A lysine on a strand of the GOLD domain-containing protein from Christiangramia lay close to an aspartate, placing opposite charges beside a hydrophobic patch. This was the site addressed by a 117-residue nanobody. All structures and binding effects here were computed, and would take experiments to confirm.

The target sequence: MRTSLNLLFIALFVLMNVSCNEDDVETDCITGEVALIDKVEAPETAMVNETVSIDVTFLIKNTCGSFTDFKESSTEEGKIIEVLVAYFGCNCAQAIKKDTRTYEFTPRSAGVYQLNFRSSTNELITINIEVTEQS

The starting nanobody: EVQLVESGGGLVQPGGSLRLSCVGSGRVFSTQDLGWYRQAPGQEPEFLARIDPEGDTEYADSVKGRFTISRDLAKSTVYLQMDYLKPEDTAVYYCNAFDDRTRPEAWGQGTQVTVSS

Structure prediction before any mutation:
């Protein structure tokens, strides 16, 4: 009789604890990554002091993902641009979607500008833009 | 194993200031990009500020001049000083940390900032 009461009390306590765990799972589910780039659409030419707009289409792995920013870095081989995405949530439909965001820059001198978009771990999509003086 | 913990959020009146802190457990911040982001209900996450390993900073236009990112490498802490707060600054604020050799990036769990009179 005492053991049966203790088992019932323990079972009720365990059930209440399980209910609390659901909230913890949702609050802990934040991750980030560099997105895979599907395509980059850029002009071939531009003018000094005019903003250049480049459309970058990338993959988001599930319904919890969102674009956060473009990250630039400099190397000896030039500027590298990465698309950063973040995933907020634990209950995400596993459906790949595409998103397109615009990368902008304003060249201040004439020349050929090389922009390297990281399309995957070891791959770059290289864009060259010929920038000329405004006449 | 690697954890970031934000703190310093709360309720503040318009025009007020807050300083957010993000403490990294088991991380070496000197080699990492450190950033702050926020998300308001029903909106996408918004980049706010980043400080790179060289100490160079970048700010989103929406907060430039009002927000300042800084770090204390000895305490493994990155800060966001937020001045002249507005109701539209109400959001959950998140820090992150990463470098080229350690992916995926680490994120904190967020701290709520509410700007209301």
């Amino acid at each position: 009789m005492r053991t049966s009461l203790n088992l019932l009390f323990i079972a009720l306590f365990v059930l209440m604890n399980v209910s609390c765990n659901e909230d913890d799972v949702e609050t802990d589910c934040i991750t980030g990554e560099v997105a895979l780039i599907d395509k980059v659409e850029a002009p071939e030419t531009a003018m000094v002091n005019e903003t250049v707009s480049i459309d970058v289409t990338f993959l988001i792995k599930n319904t919890c993902g969102s674009f956060t920013d473009f990250k630039e870095s400099s190397t000896e081989e030039g500027k590298i641009i990465e698309v950063l995405v973040a995933y907020f949530g634990c209950n995400c439909a596993q459906a790949i979607k595409k998103d397109t965001r615009t990368y902008e820059f304003t060249p201040r001198s004439a020349g050929v500008y090389q922009l390297n978009f990281r399309s995957s771990t070891n791959e770059l999509i290289t864009i060259n833009i010929e920038v000329t003086e405004q006449s | 194993e690697v954890q970031l913990v934000e703190s310093g959020g709360g309720l503040v009146q318009p025009g007020g200031s807050l300083r957010l802190s993000c403490v990294g457990s088991g991380r070496v911040f000197s080699t990492q990009d450190l950033g702050w982001y926020r998300q308001a209900p029903g909106q996408e996450p918004e980049f706010l500020a980043r400080i790179d390993p060289e100490g160079d900073t970048e700010y989103a236009d929406s907060v430039k001049g009002r927000f300042t990112i800084s770090r204390d490498l000895a305490k493994s802490t990155v800060y966001l000083q937020m001045d002249y707060l507005k109701p539209e600054d109400t959001a959950v604020y998140y820090c992150n940390a990463f470098d080229d050799r350690t992916r995926p990036e680490a994120w904190g769990q967020g701290t709520q900032v509410t700007v209301s009179s």

Residues are numbered sequentially along each chain, not by an antibody scheme. At the start, the binder's Asp33 (CDR1) formed a salt bridge with target Lys71, and its Arg50 (CDR2) formed another with target Asp69. Framework residues covered the target's Ile30, Thr68 and Phe88, while CDR3 reached its Gly32 and Leu84. Each design was made by swapping binder residues in the template, the best design up to that point.

Our model suggested that the first design, D33N with R50W, greatly hindered recognition of the target. Neutral side chains replaced both charged ones, removing the partners of target Lys71 and Asp69, and no reliable binding mode emerged. The damage could not be assigned to either swap, and the template was retained.

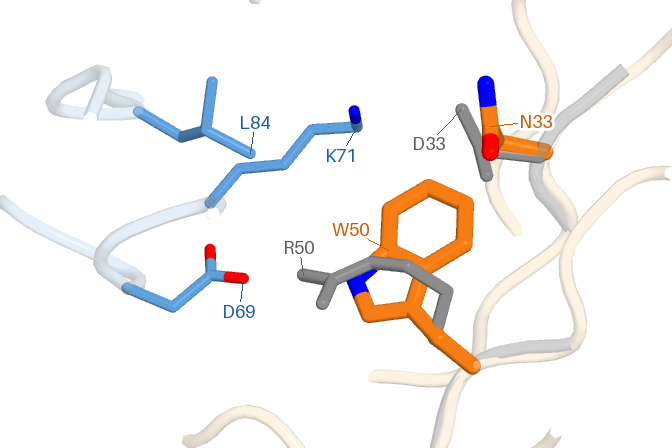
D33N and R50W are overlaid on the earlier pose near target Asp69, Lys71 and Leu84, with old side chains gray, new ones orange and target residues blue. These views use one predicted model apiece and draw its polar contacts as dashes; the text counts only contacts that most of the models share.

The D33Q mutant was expected to bind far less avidly than the template. Asp33 had both rested against target Lys71 and paired with its charge, whereas with glutamine the complex could not be placed with confidence. A longer, uncharged side chain probably suited that spot poorly.

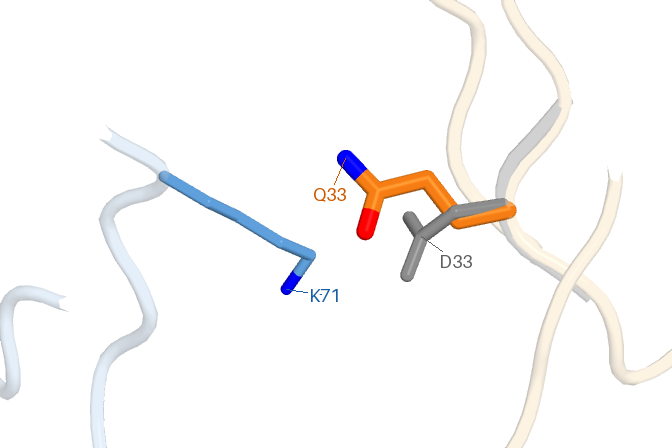
D33Q is overlaid on the earlier pose beside target Lys71.

With F98W, the predicted association improved. In CDR3, Phe98 had leaned on target Leu84, and the tryptophan lay against Lys71 instead. A broad aromatic ring can cover the hydrocarbon stem of a lysine, which may explain the gain. This design became the template.

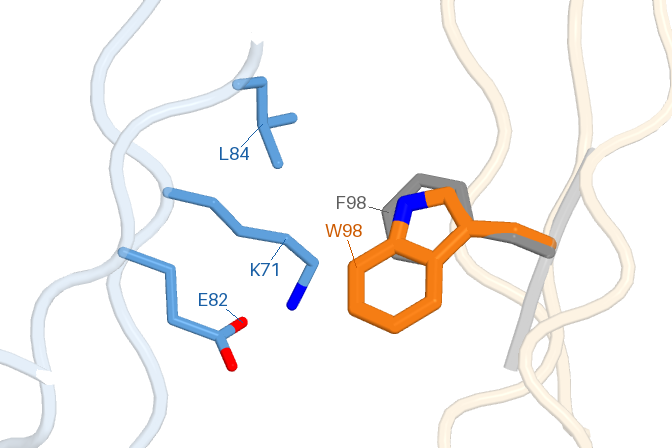
F98W is shown among target Lys71, Glu82 and Leu84.

D33I, R50K and E58Y versus the template: much weaker predicted binding. Isoleucine could not pair with target Lys71, and lysine kept the charge of Arg50 but not the flat guanidinium group suited to Asp69. Glu58, in CDR2, had only grazed target Phe70. No dependable pose was found, so the swaps could not be judged separately, and all were discarded.

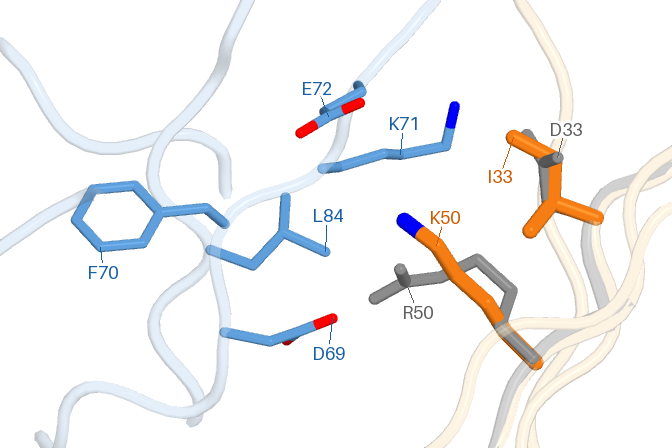
R50K and D33I are overlaid on the earlier pose near target Asp69, Phe70 and Lys71.

Our model suggested that R103L, P104K and E105I together greatly enhanced recognition. In CDR3, Arg103 gave up a salt bridge with target Glu82, while its replacement, leucine, settled against Val34 and Thr121. Glu105 had simply rested on target Gly32, but isoleucine also reached Glu33 and Leu84. Lys104 brushed Gly32, where proline had made no lasting contact.

The backbones of binder residues 103 and 105 now hydrogen-bonded to those of target Val34 and Gly32, as neighboring strands do in a sheet. This pairing, reinforced by nonpolar side chains, plausibly explained the gain, though no single swap could be credited. All three entered the template.

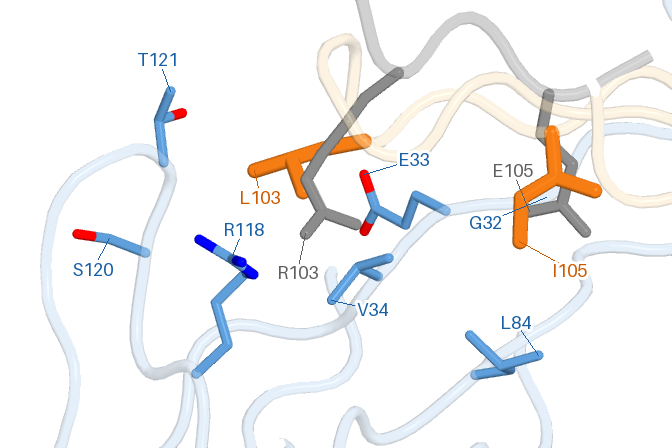
R103L and E105I are shown near target Gly32, Glu33, Val34, Leu84 and Thr121, with the old binder overlaid on the new pose.

The R50H mutant was expected to bind far less avidly than the template. Arg50 had bridged to target Asp69 while lying against Lys71. Histidine is shorter and mostly neutral, so it probably could not sustain that bridge. It yielded no trustworthy pose, and arginine stayed.

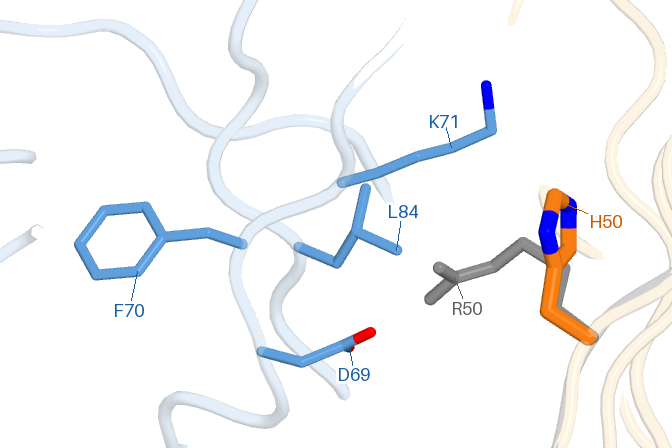
R50H is overlaid on the earlier pose near target Asp69, Phe70 and Lys71.

With D100N, the modelled association deteriorated sharply. Asp100, in CDR3, had sat near the like charge of target Glu82, and asparagine merely skimmed Lys71. Removing a repulsion would ordinarily help, so the contacts did not explain this result. The swap was dropped.

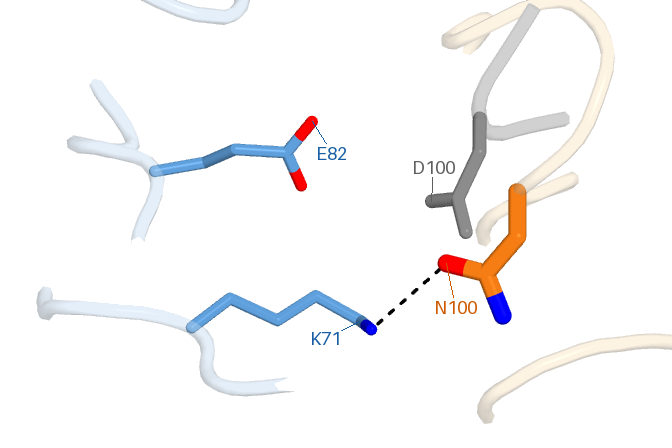
D100N is shown beside target Lys71 and Glu82.

R50Y versus the template: much weaker predicted binding, with no convincing pose. Tyrosine offered bulk and a hydroxyl, but no positive charge for target Asp69. As with histidine, loss of the salt bridge was the likely cause, and the template stood.

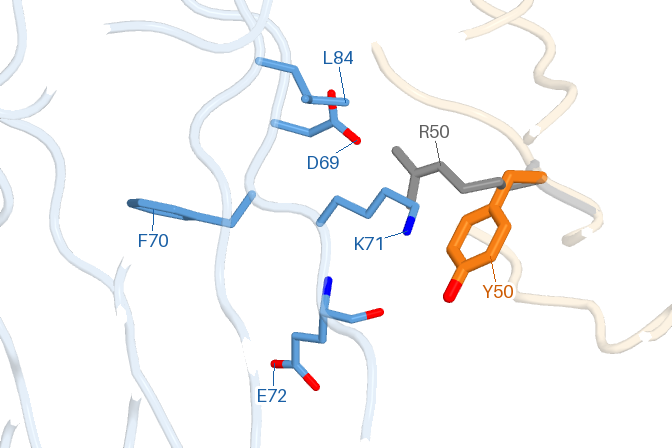
R50Y is overlaid on the earlier pose near target Asp69, Phe70 and Lys71.

Our model suggested that D33S with W98F enhanced recognition. Serine surrendered the salt bridge and only just reached target Lys71. Trp98 had by now spread over target Val34, Lys71, Glu82 and Leu84, and phenylalanine kept all of these except Glu82. The backbone hydrogen bonds from binder residues 103 and 105 also disappeared. These losses did not account for an improvement, although the smaller ring may have fitted the altered CDR3 better. Both swaps were carried forward.

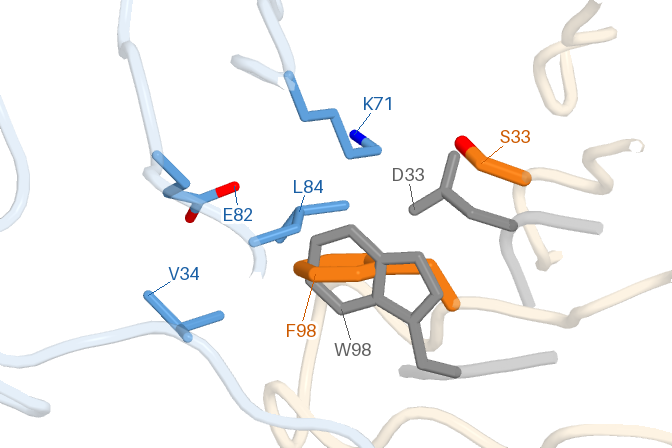
W98F and D33S are shown among target Val34, Lys71, Glu82 and Leu84.

The mutant carrying D100N, L103I and I105F was expected to bind far less avidly than the template. Asp100 had acquired a salt bridge with target Lys71, which asparagine could not keep. Ile103 touched target Val34 instead of Arg118 and Thr121, while Phe105 kept the neighbors of Ile105, and the binder's Phe98 lost contact with target Leu84. D100N had already scored badly alone, so the other swaps were not necessarily to blame. None was kept.

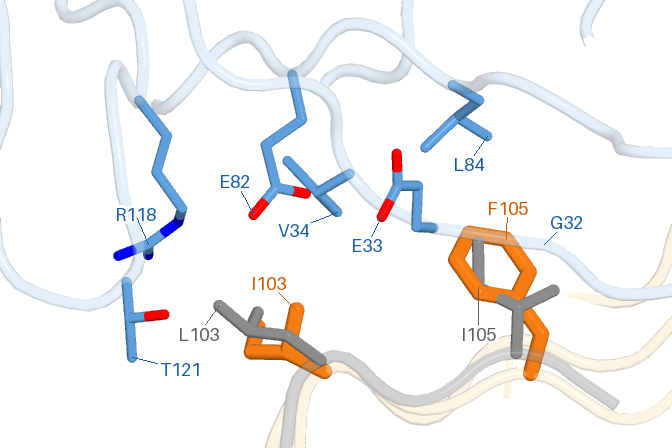
I105F and L103I are shown near target Gly32, Glu33, Val34, Leu84, Arg118 and Thr121.

With S33D, the predicted association improved. Where serine had hardly met target Lys71, aspartate restored close contact and the salt bridge, displacing the binder's Asp100 as the lysine's partner. Leu103 regained its backbone bond to target Val34, and Lys104 paired with target Glu33. This design became the template. Since aspartate beat serine here, the preceding gain most likely came from W98F.

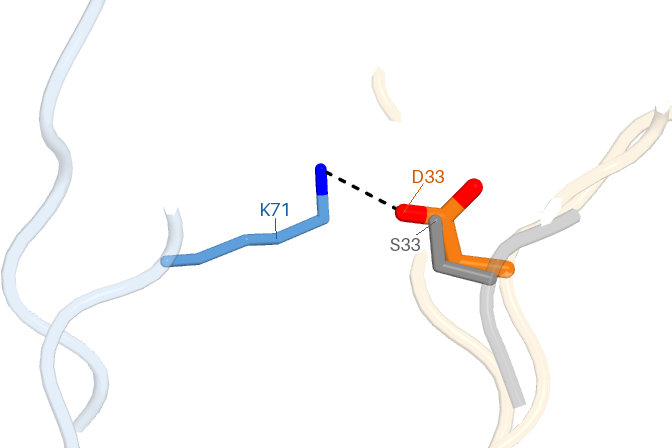
S33D is shown beside target Lys71.

F98N versus the template: weaker predicted binding. Phenylalanine had nestled among target Val34, Lys71 and Leu84, whereas asparagine made only glancing contact with Lys71, Glu82 and Leu84. A small polar group presumably left this largely nonpolar surface poorly covered. The binder's Asp100 bridged to Lys71 again, but the template remained ahead.

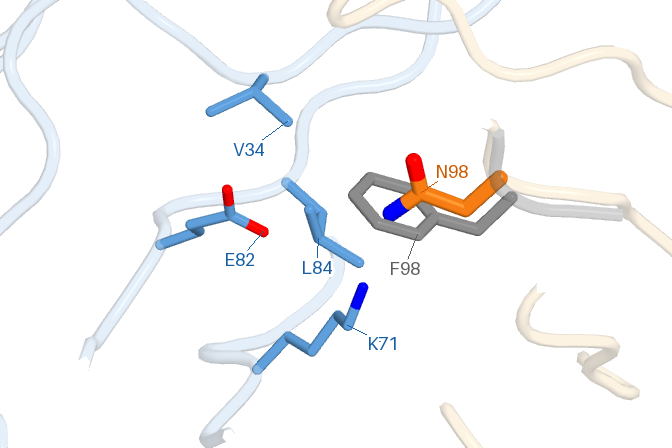
F98N is shown among target Val34, Lys71, Glu82 and Leu84.

Our model suggested that D33Q, F98W and L103Q together greatly hindered recognition, leaving no credible pose. The swaps removed the charge facing target Lys71, enlarged the neighboring ring and put a polar group where leucine had met Val34, Arg118 and Thr121. D33Q alone had been enough to lose the pose earlier, so little could be inferred about the others. The template was unchanged.

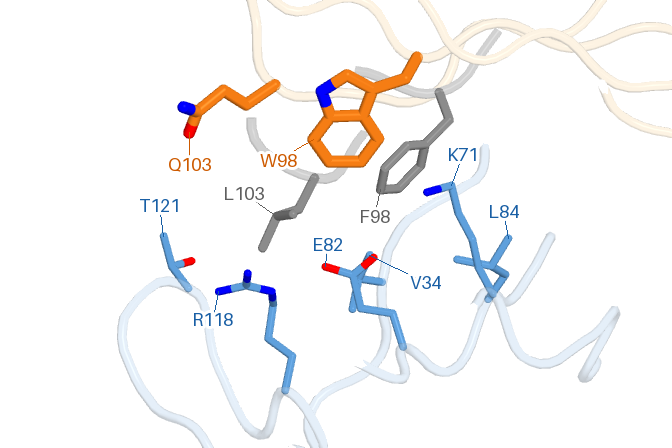
F98W and L103Q are overlaid on the earlier pose near target Val34, Lys71, Leu84, Arg118 and Thr121.

The F98Y mutant was expected to bind about as avidly as the template. Tyrosine still lay against target Val34 and Lys71, but traded contact with Leu84 for a hydrogen bond to Glu82. The exchange appeared roughly even, and phenylalanine stayed.

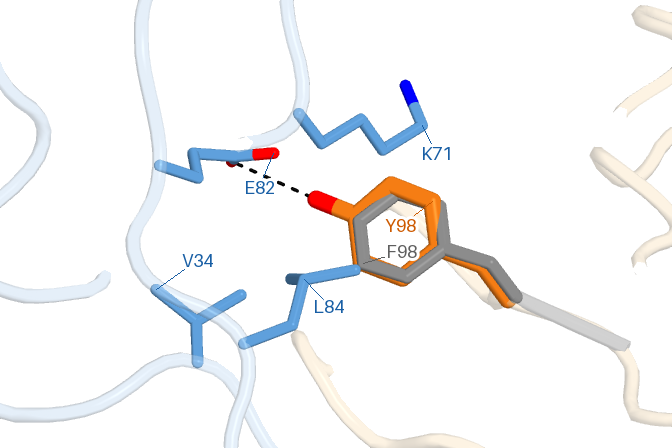
F98Y is shown among target Val34, Lys71, Glu82 and Leu84.

With F98R, L103W and I105K, the modelled association deteriorated severely, and no pose could be trusted. Positive charges replaced the two hydrophobic side chains on target Leu84, one of them next to Lys71, while a bulky ring replaced the leucine on Val34. Any of these could have disrupted the fit, and the design was set aside.

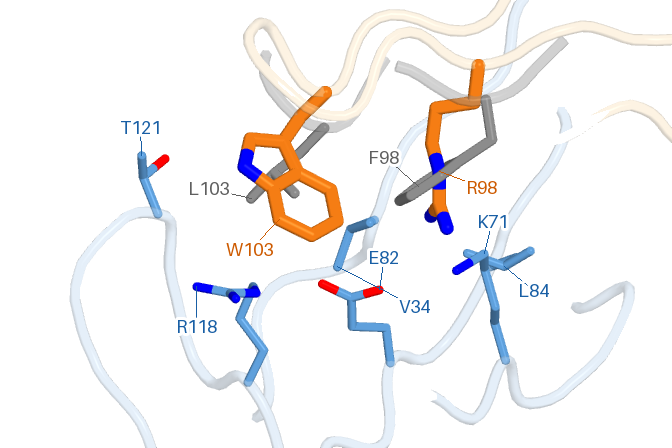
L103W and F98R are overlaid on the earlier pose near target Val34, Lys71, Leu84, Arg118 and Thr121.

The best design overall was therefore the one produced by S33D. Positions 33 and 98 had returned to their original residues, leaving only R103L, P104K and E105I changed. Its modelled interface was confident, and its predicted binding was far better than at the start.

The final nanobody: EVQLVESGGGLVQPGGSLRLSCVGSGRVFSTQDLGWYRQAPGQEPEFLARIDPEGDTEYADSVKGRFTISRDLAKSTVYLQMDYLKPEDTAVYYCNAFDDRTLKIAWGQGTQVTVSS

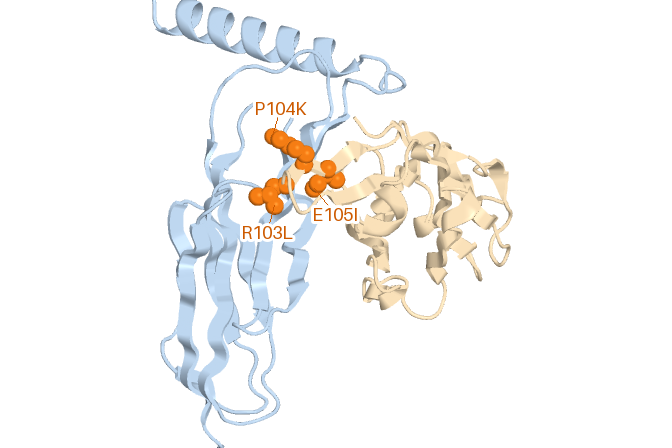
The final complex is shown with the target pale blue, the binder pale orange and side chains that differ from the start as orange spheres.

For this target, the predictions favored charged anchors beside a nonpolar CDR3 contact. The anchors were aspartate at binder position 33, facing target Lys71, and arginine at 50, facing Asp69. Position 98 preferred an aromatic ring, with phenylalanine or tyrosine best in the final loop. Leu103, Lys104 and Ile105 were favored as a group, pairing with the target strand from Gly32 to Val34 and covering Leu84. The framework residues Tyr37, Glu44, Pro45, Phe47, Tyr94 and Trp107 supplied the remaining contacts but were never varied.

The predictions argued against replacing Arg50, against glutamine at 33, and against asparagine at 98 or 100. Adding charge and bulk together along the hydrophobic face of CDR3 was also disfavored.